A binder at this site on a bacterial metallophosphoesterase family protein faces mixed chemistry: a loop of polar, acidic and aromatic residues lies beside a helix bearing both charged and greasy side chains. The binder here is an antibody Fv, numbered sequentially along each chain. The structures are modeled rather than measured, so read every effect on binding as a prediction.

Target: MKIVHTADWHLGRILNGKSLLEDQSYILEQFIEAMREERPDVIVIAGDLYDTSYPNKNAIKLLEQTIDTLNLEMNIPFIIL

Starting Fv: VH: QVQLQQSGPGLVKPSGTLSLTCAVSGASISDGYYWSWVRQSPGRGLEWIGGISYLGRTYYSPSLKSRVTMSVDQPKNQFSLHLTSVTAADTAVYYCARGDEDSSYWGQGTLVTVSS VL: DIQLTQSPSSLSVSVGDRVTITCRASQAIGDDLAWYQQKPGKAPKLLLYAARSLASGVPSRFSGSGSGTDFTLTISSLQPEDFATYYCQHRGKLNFFGGGTKVEIK

Backbone model:
Amino acid sequence: MKIVHTADWHLGRILNGKSLLEDQSYILEQFIEAMREERPDVIVIAGDLYDTSYPNKNAIKLLEQTIDTLNLEMNIPFIIL
Amino acid sequence: QVQLQQSGPGLVKPSGTLSLTCAVSGASISDGYYWSWVRQSPGRGLEWIGGISYLGRTYYSPSLKSRVTMSVDQPKNQFSLHLTSVTAADTAVYYCARGDEDSSYWGQGTLVTVSS
Amino acid sequence: DIQLTQSPSSLSVSVGDRVTITCRASQAIGDDLAWYQQKPGKAPKLLLYAARSLASGVPSRFSGSGSGTDFTLTISSLQPEDFATYYCQHRGKLNFFGGGTKVEIK
Repeated sequence: MKIVHTADWHLGRILNGKSLLEDQSYILEQFIEAMREERPDVIVIAGDLYDTSYPNKNAIKLLEQTIDTLNLEMNIPFIIL
Repeated sequence: QVQLQQSGPGLVKPSGTLSLTCAVSGASISDGYYWSWVRQSPGRGLEWIGGISYLGRTYYSPSLKSRVTMSVDQPKNQFSLHLTSVTAADTAVYYCARGDEDSSYWGQGTLVTVSS
Repeated sequence: DIQLTQSPSSLSVSVGDRVTITCRASQAIGDDLAWYQQKPGKAPKLLLYAARSLASGVPSRFSGSGSGTDFTLTISSLQPEDFATYYCQHRGKLNFFGGGTKVEIK
């Protein structure tokens, strides 16, 4: 059984007045490719996916696209801590 | 069009549990939003209770955290609020809501009265 | 916890008046403040987010200003449909509302 842990994505975080979404999208694309190679049995997600209960729509889209790719297309289940 | 339809009892006995459900149509509960509960009373105005994501991440108001739980029922496209050990101070109109940065959708509101 | 103090708690005004409502936070919150309008028997409606950005479909007579601790909602020329109660909200992982400002017909 292979388990992958990830945490604290903070999608849509703004640093020095600039959104990190473009960088986060790039990092999540790399994560998806790593999951294609590792083929884990489960991904465990911990910590904060957003920094707010009122995320912007682009952060929501990035989360949904990432989860859909990993869960629906690649059939990797998630455990949420 | 996104619609939030509330259901649940409007009368709860002191020390009992307040339980409300919000049915979502026009969107999926699996969308990447927080699904939240807000209440409103004449004494305290609007009060955010908390929110839950479909992935199970929760944030609860510090003042209610010890008594509140929220859950998602993906097959039914619903989310729920449970508030335990209620008193008359918990009498309020309860709303479910979905929000993002620039939009919000609210249920119709449910008056819940805590009385013997 | 962050406390939001709105003032005034109510005001009596006429159609066409300029209306100003304030919201003061107990500590600095940057621009993480929203404004809502609520009419009797209805759920609140989002007016402004990020202190000054208009939500979709909100008339341009509504505007917001401020940053940090002191925030203002302005209605430049009050219309009959603007008689309502207005709330500020701080938005983070946790959320807090102000006490409300009731705008009534004089």

Each mutant is compared with the parent, the best design so far.

## Mutant 1

I only have budget for mutants predicted to improve binding. Does heavy-chain G32L+D100N with light-chain N95G qualify?

It doesn't; predicted binding goes down. Heavy-chain Leu32 rests against target Leu63 and Glu64, but keeps only one of glycine's backbone hydrogen bonds, holding Tyr50 and losing Glu64. Heavy-chain Asn100 stays peripheral. Light-chain Gly95 gives up asparagine's bond to target Ser53 and its packing on Tyr54, while light-chain Arg91 gains a backbone bond to target Thr52. The losses may outweigh the gains.

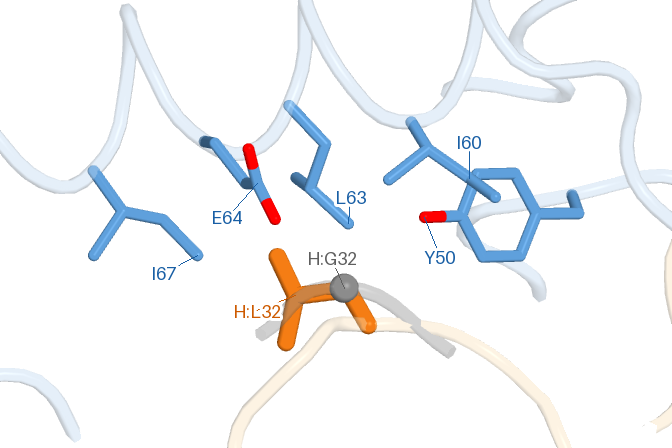
Heavy-chain G32L near target Tyr50, Leu63 and Glu64, with the old side chain gray, the new orange and target residues blue. These views use one predicted model apiece and draw its polar contacts as dashes; the text goes by what most predictions agree on, which may be fewer bonds.

## Mutant 2

Suppose someone swapped in heavy-chain G32A+D100I. Would that be an upgrade?

No, a predicted downgrade. Ala32 keeps both backbone bonds and adds contact with target Leu63 and Glu64, and Ile100 meets target Ile60 where aspartate only grazed it. These apparent gains leave the decline unexplained.

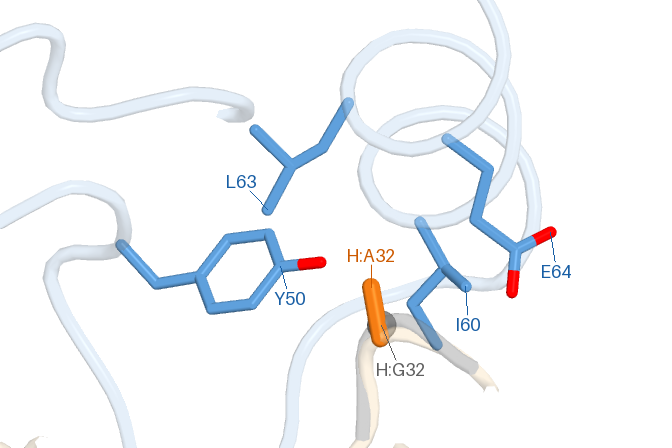
Heavy-chain G32A near target Tyr50, Leu63 and Glu64.

## Mutant 3

Does heavy-chain L55E+D100L favor or disfavor binding?

It is predicted to disfavor binding. Glu55 still lies against target Ile80, but brings a charge to a hydrophobic contact, a plausible cost. Leu100 now leans on target Lys57, and its effect cannot be separated out.

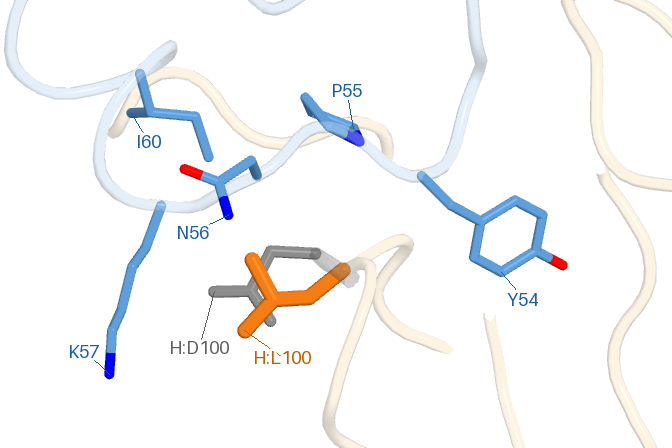
Heavy-chain D100L near target Lys57 and Ile60.

## Mutant 4

Does the heavy-chain D31F+L55F mutant gain or lose affinity?

It loses much of its predicted affinity, and no reliable pose emerges. Replacing Asp31 removes a like charge near target Glu64, which ought to help. Perhaps one of the rigid rings fits poorly, such as Phe55 where leucine met target Ile80.

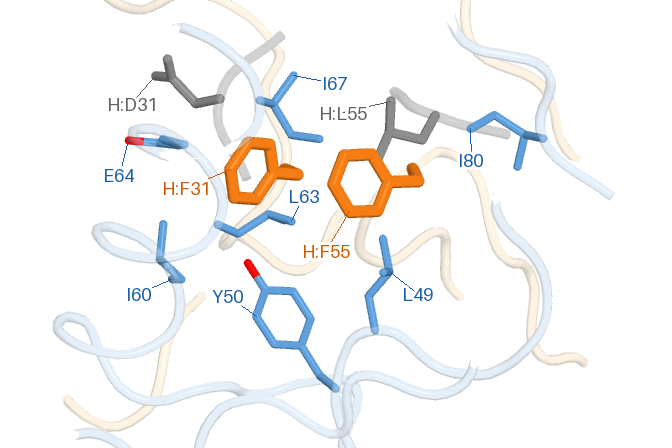
Heavy-chain D31F+L55F laid onto the parent's pose near target Glu64 and Ile80.

## Mutant 5

If only predicted improvements earn a place, does heavy-chain G32E+R57E with light-chain Q89W qualify?

It doesn't; predicted binding falls sharply, leaving the pose uncertain. Heavy-chain Glu32 would put an acid beside target Glu64. The other mutations remove side chains that hydrogen-bond to the target: heavy-chain Arg57 to the Leu81 backbone, and light-chain Gln89 to Tyr54. Any of these could contribute.

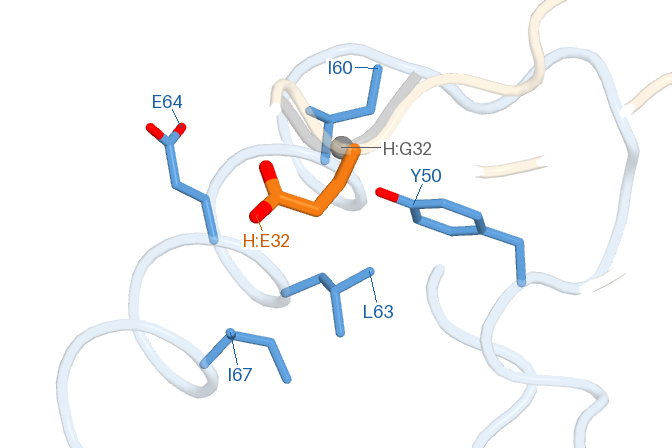
Heavy-chain G32E near target Tyr50 and Glu64.

## Mutant 6

Would heavy-chain R57T+D102K with light-chain N95G be an upgrade?

Yes, a predicted upgrade, and it becomes the parent. Surprisingly, all three positions lose contacts with the target: heavy-chain 57 its bond to Leu81, heavy-chain 102 its salt bridge to Lys57, and light-chain 95 its hold on Ser53 and Tyr54.

The gains lie elsewhere. Heavy-chain Leu55 reaches target Leu63, heavy-chain Tyr59 bonds to the target's Tyr50 backbone, and the backbone of light-chain Arg91 bonds to target Thr52. Smaller side chains may let the Fv settle better, but no mutation earns the credit alone, and N95G also appeared in mutant 1.

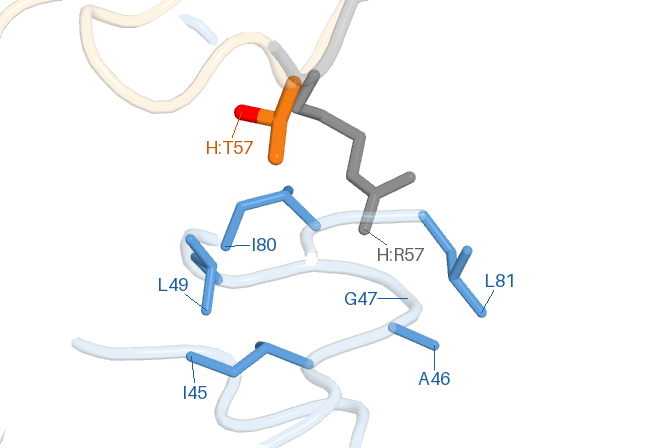
Heavy-chain R57T near target Leu49, Ile80 and Leu81.

## Mutant 7

Does heavy-chain L55S+T57S favor or disfavor binding?

It strongly disfavors predicted binding, and the Fv finds no dependable placement. The parent's Leu55 nestles among target Leu63, Ile67 and Ile80, a greasy patch that small, polar serine would hardly cover. Thr57 only brushes the target, so position 55 is the likelier cause.

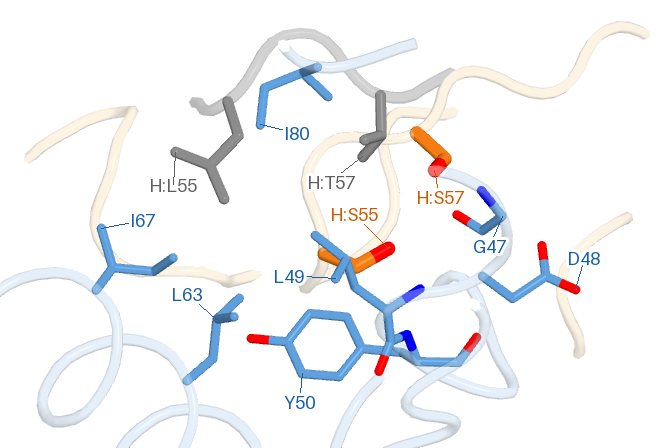
Heavy-chain L55S+T57S laid onto the parent's pose near target Leu63, Ile67 and Ile80.

## Mutant 8

Does heavy-chain T57S with light-chain R91F gain or lose affinity?

It loses predicted affinity by a wide margin, with no settled pose. Light-chain Arg91 lies against target Tyr54 while its backbone bonds to Thr52, an arrangement a stiff ring may disturb. However, T57S has now featured in two steep declines and cannot be cleared.

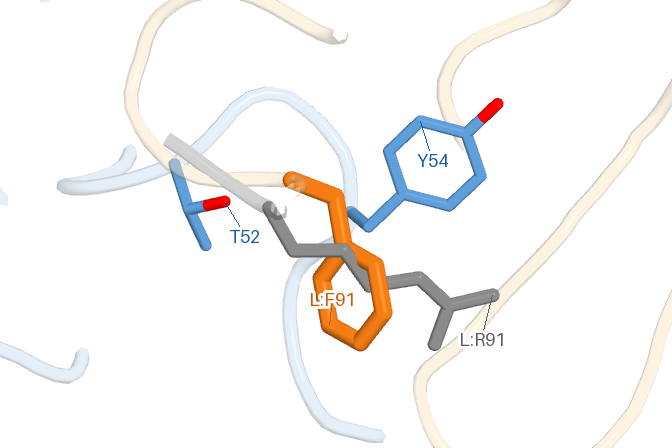
Light-chain R91F near target Thr52 and Tyr54.

## Mutant 9

On a budget reserved for better binders, does heavy-chain G32R+Y59M qualify?

It doesn't; predicted binding plunges and the pose is unresolved. Methionine lacks the hydroxyl with which Tyr59 can bond to target Asp48 and the Tyr50 backbone. Arg32 might complement target Glu64 in charge, but could crowd glycine's close backbone approach.

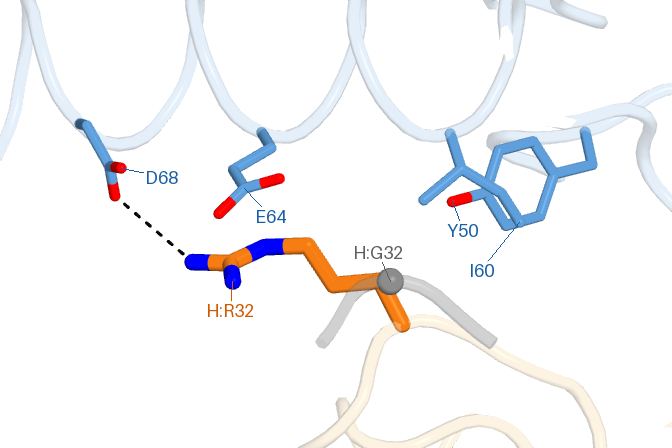
Heavy-chain G32R near target Tyr50 and Glu64.

## Mutant 10

Suppose we swap in heavy-chain G99I with light-chain Q89Y+G95R. Is that an upgrade?

No, a large predicted downgrade, in a different pose. All three positions bordered target Tyr54. Now light-chain Arg95 bonds to target Asn75 and the Leu72 backbone, while the other two merely skim Asn75. Three enlargements together probably leave Tyr54 too little room.

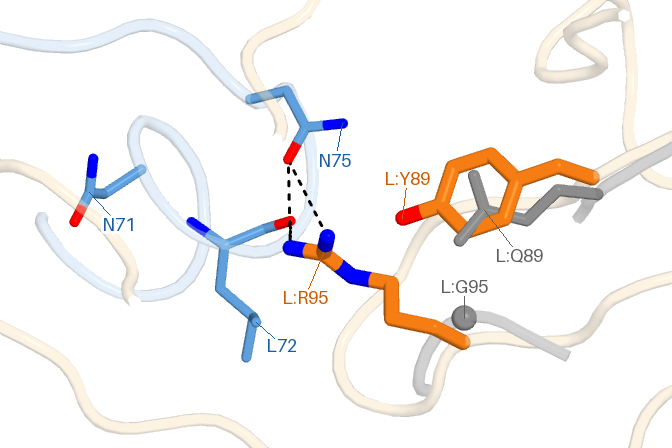
Light-chain G95R+Q89Y near target Leu72 and Asn75, with the parent laid onto the new pose.

## Mutant 11

Does heavy-chain G32S+G99Q favor or disfavor binding?

The prediction is strongly unfavorable, with no trustworthy pose. Gly32 bonds to target Tyr50 and Glu64 through its backbone, and Gly99 sits just off target Ser53, Tyr54 and Pro55. Glutamine may be too long for that gap, though serine could share the blame.

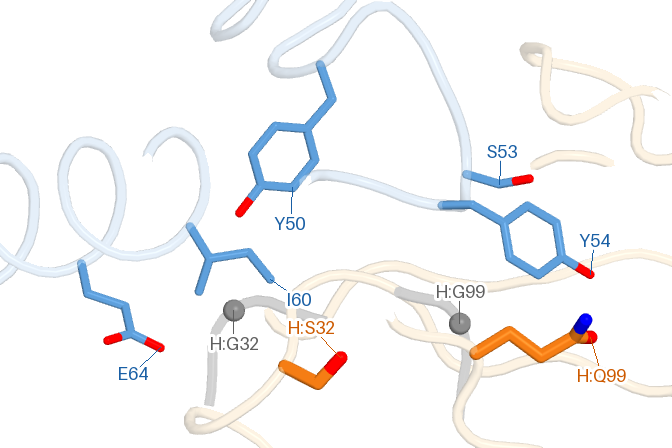
Heavy-chain G32S+G99Q laid onto the parent's pose near target Tyr50, Tyr54 and Glu64.

## Mutant 12

Does the heavy-chain Y33Q+L55Y+Y59K mutant gain or lose affinity?

Its predicted affinity drops steeply, and its placement is unclear. Three contacts with the target change together: Tyr33 on Ile60, Leu55 on the greasy patch, and Tyr59 on Asp48. Lysine could pair with that acid, but any benefit apparently cannot offset the other changes.

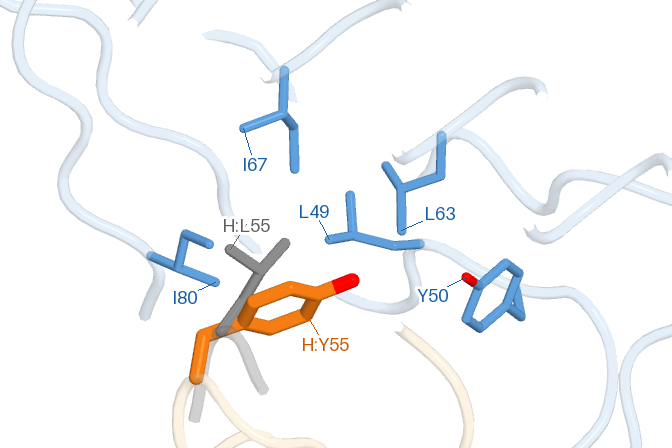
Heavy-chain L55Y near target Leu63, Ile67 and Ile80.

## Mutant 13

Does heavy-chain Y33D with light-chain R91G qualify as an improvement worth paying for?

It doesn't; predicted binding is far weaker, without a credible pose. Heavy-chain Asp33 offers target Ile60 a charge in place of a ring, and light-chain Gly91 has no side chain to lay against target Tyr54. Lost packing at either spot could explain it.

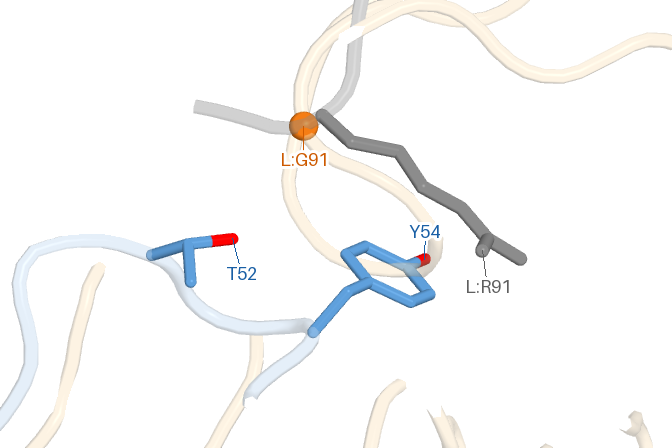
Light-chain R91G laid onto the parent's pose near target Thr52 and Tyr54.

## Mutant 14

Would swapping in heavy-chain G99A with light-chain G95A be an upgrade?

Yes, an upgrade in predicted binding, and both mutations carry forward into the new parent. Each glycine scarcely reached target Tyr54, whereas each alanine packs against it. Methyl groups seem to fill space that the larger residues of mutants 10 and 11 may have overfilled. The pair gains even though heavy-chain Glu101 loses a backbone bond to target Pro55.

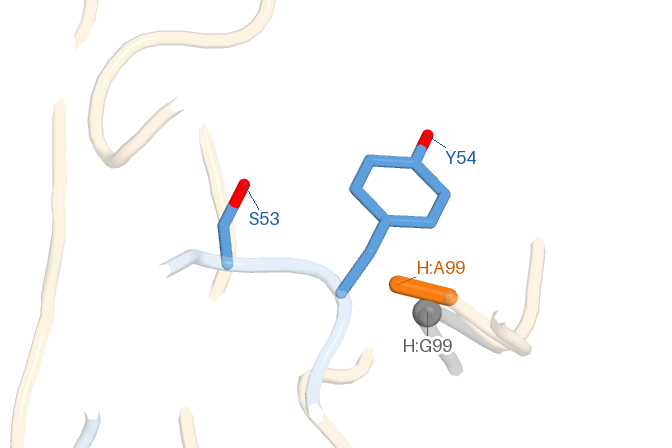
Heavy-chain G99A near target Ser53 and Tyr54.

## Mutant 15

Does light-chain G92R+K93M favor or disfavor binding?

It is predicted to disfavor binding heavily, and no convincing pose appears. Gly92 makes backbone bonds to target Thr52 and Ser53, which a bulky arginine could disrupt. Neutral methionine cannot reproduce the salt bridge from Lys93 to target Asp48.

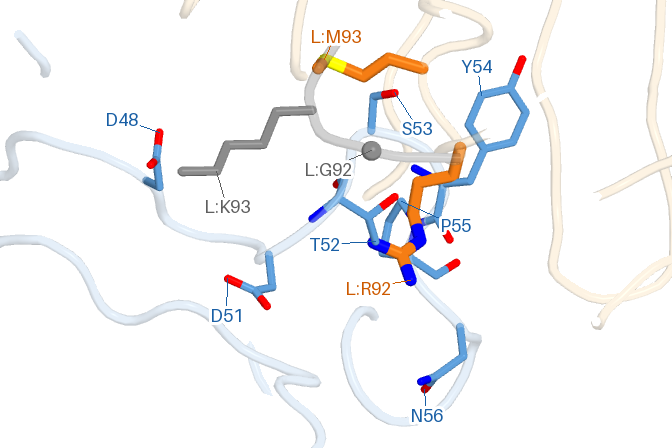
Light-chain K93M+G92R laid onto the parent's pose near target Asp48, Thr52 and Ser53.

## Mutant 16

Does the heavy-chain D31R+Y54F+T57Q mutant gain or lose affinity?

It loses a great deal of predicted affinity. Arg31 removes the like charge but hardly reaches target Glu64, and heavy-chain Phe54 remains marginal, like the tyrosine before it. Gln57 gains a bond to the target's Gly47 backbone, while heavy-chain Leu55 loses contact with target Leu63. That loss may matter, but the contacts do not fully explain so large a decline.

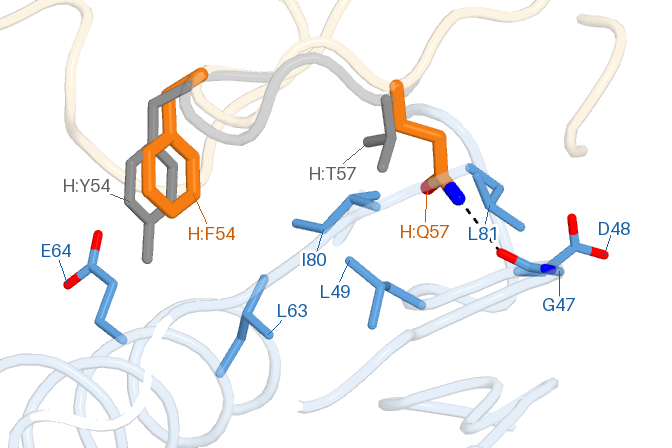
Heavy-chain T57Q+Y54F near target Gly47, Leu63 and Glu64.

## What the target wants

The best design is mutant 14, which differs from the start by heavy-chain R57T+G99A+D102K and light-chain N95A. Its predicted binding is far better than the starting Fv's, with moderate confidence in the modeled interface.

Best design: VH: QVQLQQSGPGLVKPSGTLSLTCAVSGASISDGYYWSWVRQSPGRGLEWIGGISYLGTTYYSPSLKSRVTMSVDQPKNQFSLHLTSVTAADTAVYYCARADEKSSYWGQGTLVTVSS VL: DIQLTQSPSSLSVSVGDRVTITCRASQAIGDDLAWYQQKPGKAPKLLLYAARSLASGVPSRFSGSGSGTDFTLTISSLQPEDFATYYCQHRGKLAFFGGGTKVEIK

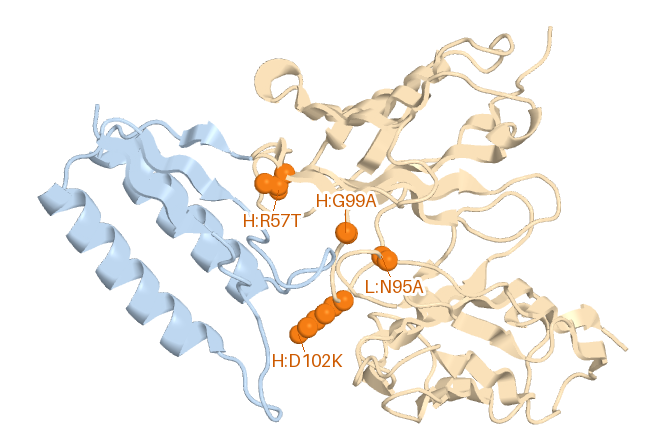
The whole final complex, with the target pale blue, the binder pale orange and side chains that differ from the start as orange spheres.

The predictions favor a snug enclosure for target Tyr54: alanines at heavy-chain 99 and light-chain 95, alongside light-chain Gln89 and Arg91. They favor hydrophobic cover from heavy-chain Leu55 over target Leu63, Ile67 and Ile80, and from heavy-chain Tyr33 over target Ile60. Target Asp48 suits a hydroxyl and a positive charge, supplied by heavy-chain Tyr59 and light-chain Lys93. Glycine is favored at heavy-chain 32 and light-chain 92, where the backbone makes the hydrogen bonds.

Every mutant changes several residues, so these preferences are inferences. Still, the predictions argue against bulk at those glycines, crowding around target Tyr54, and polar or aromatic replacements for heavy-chain Leu55.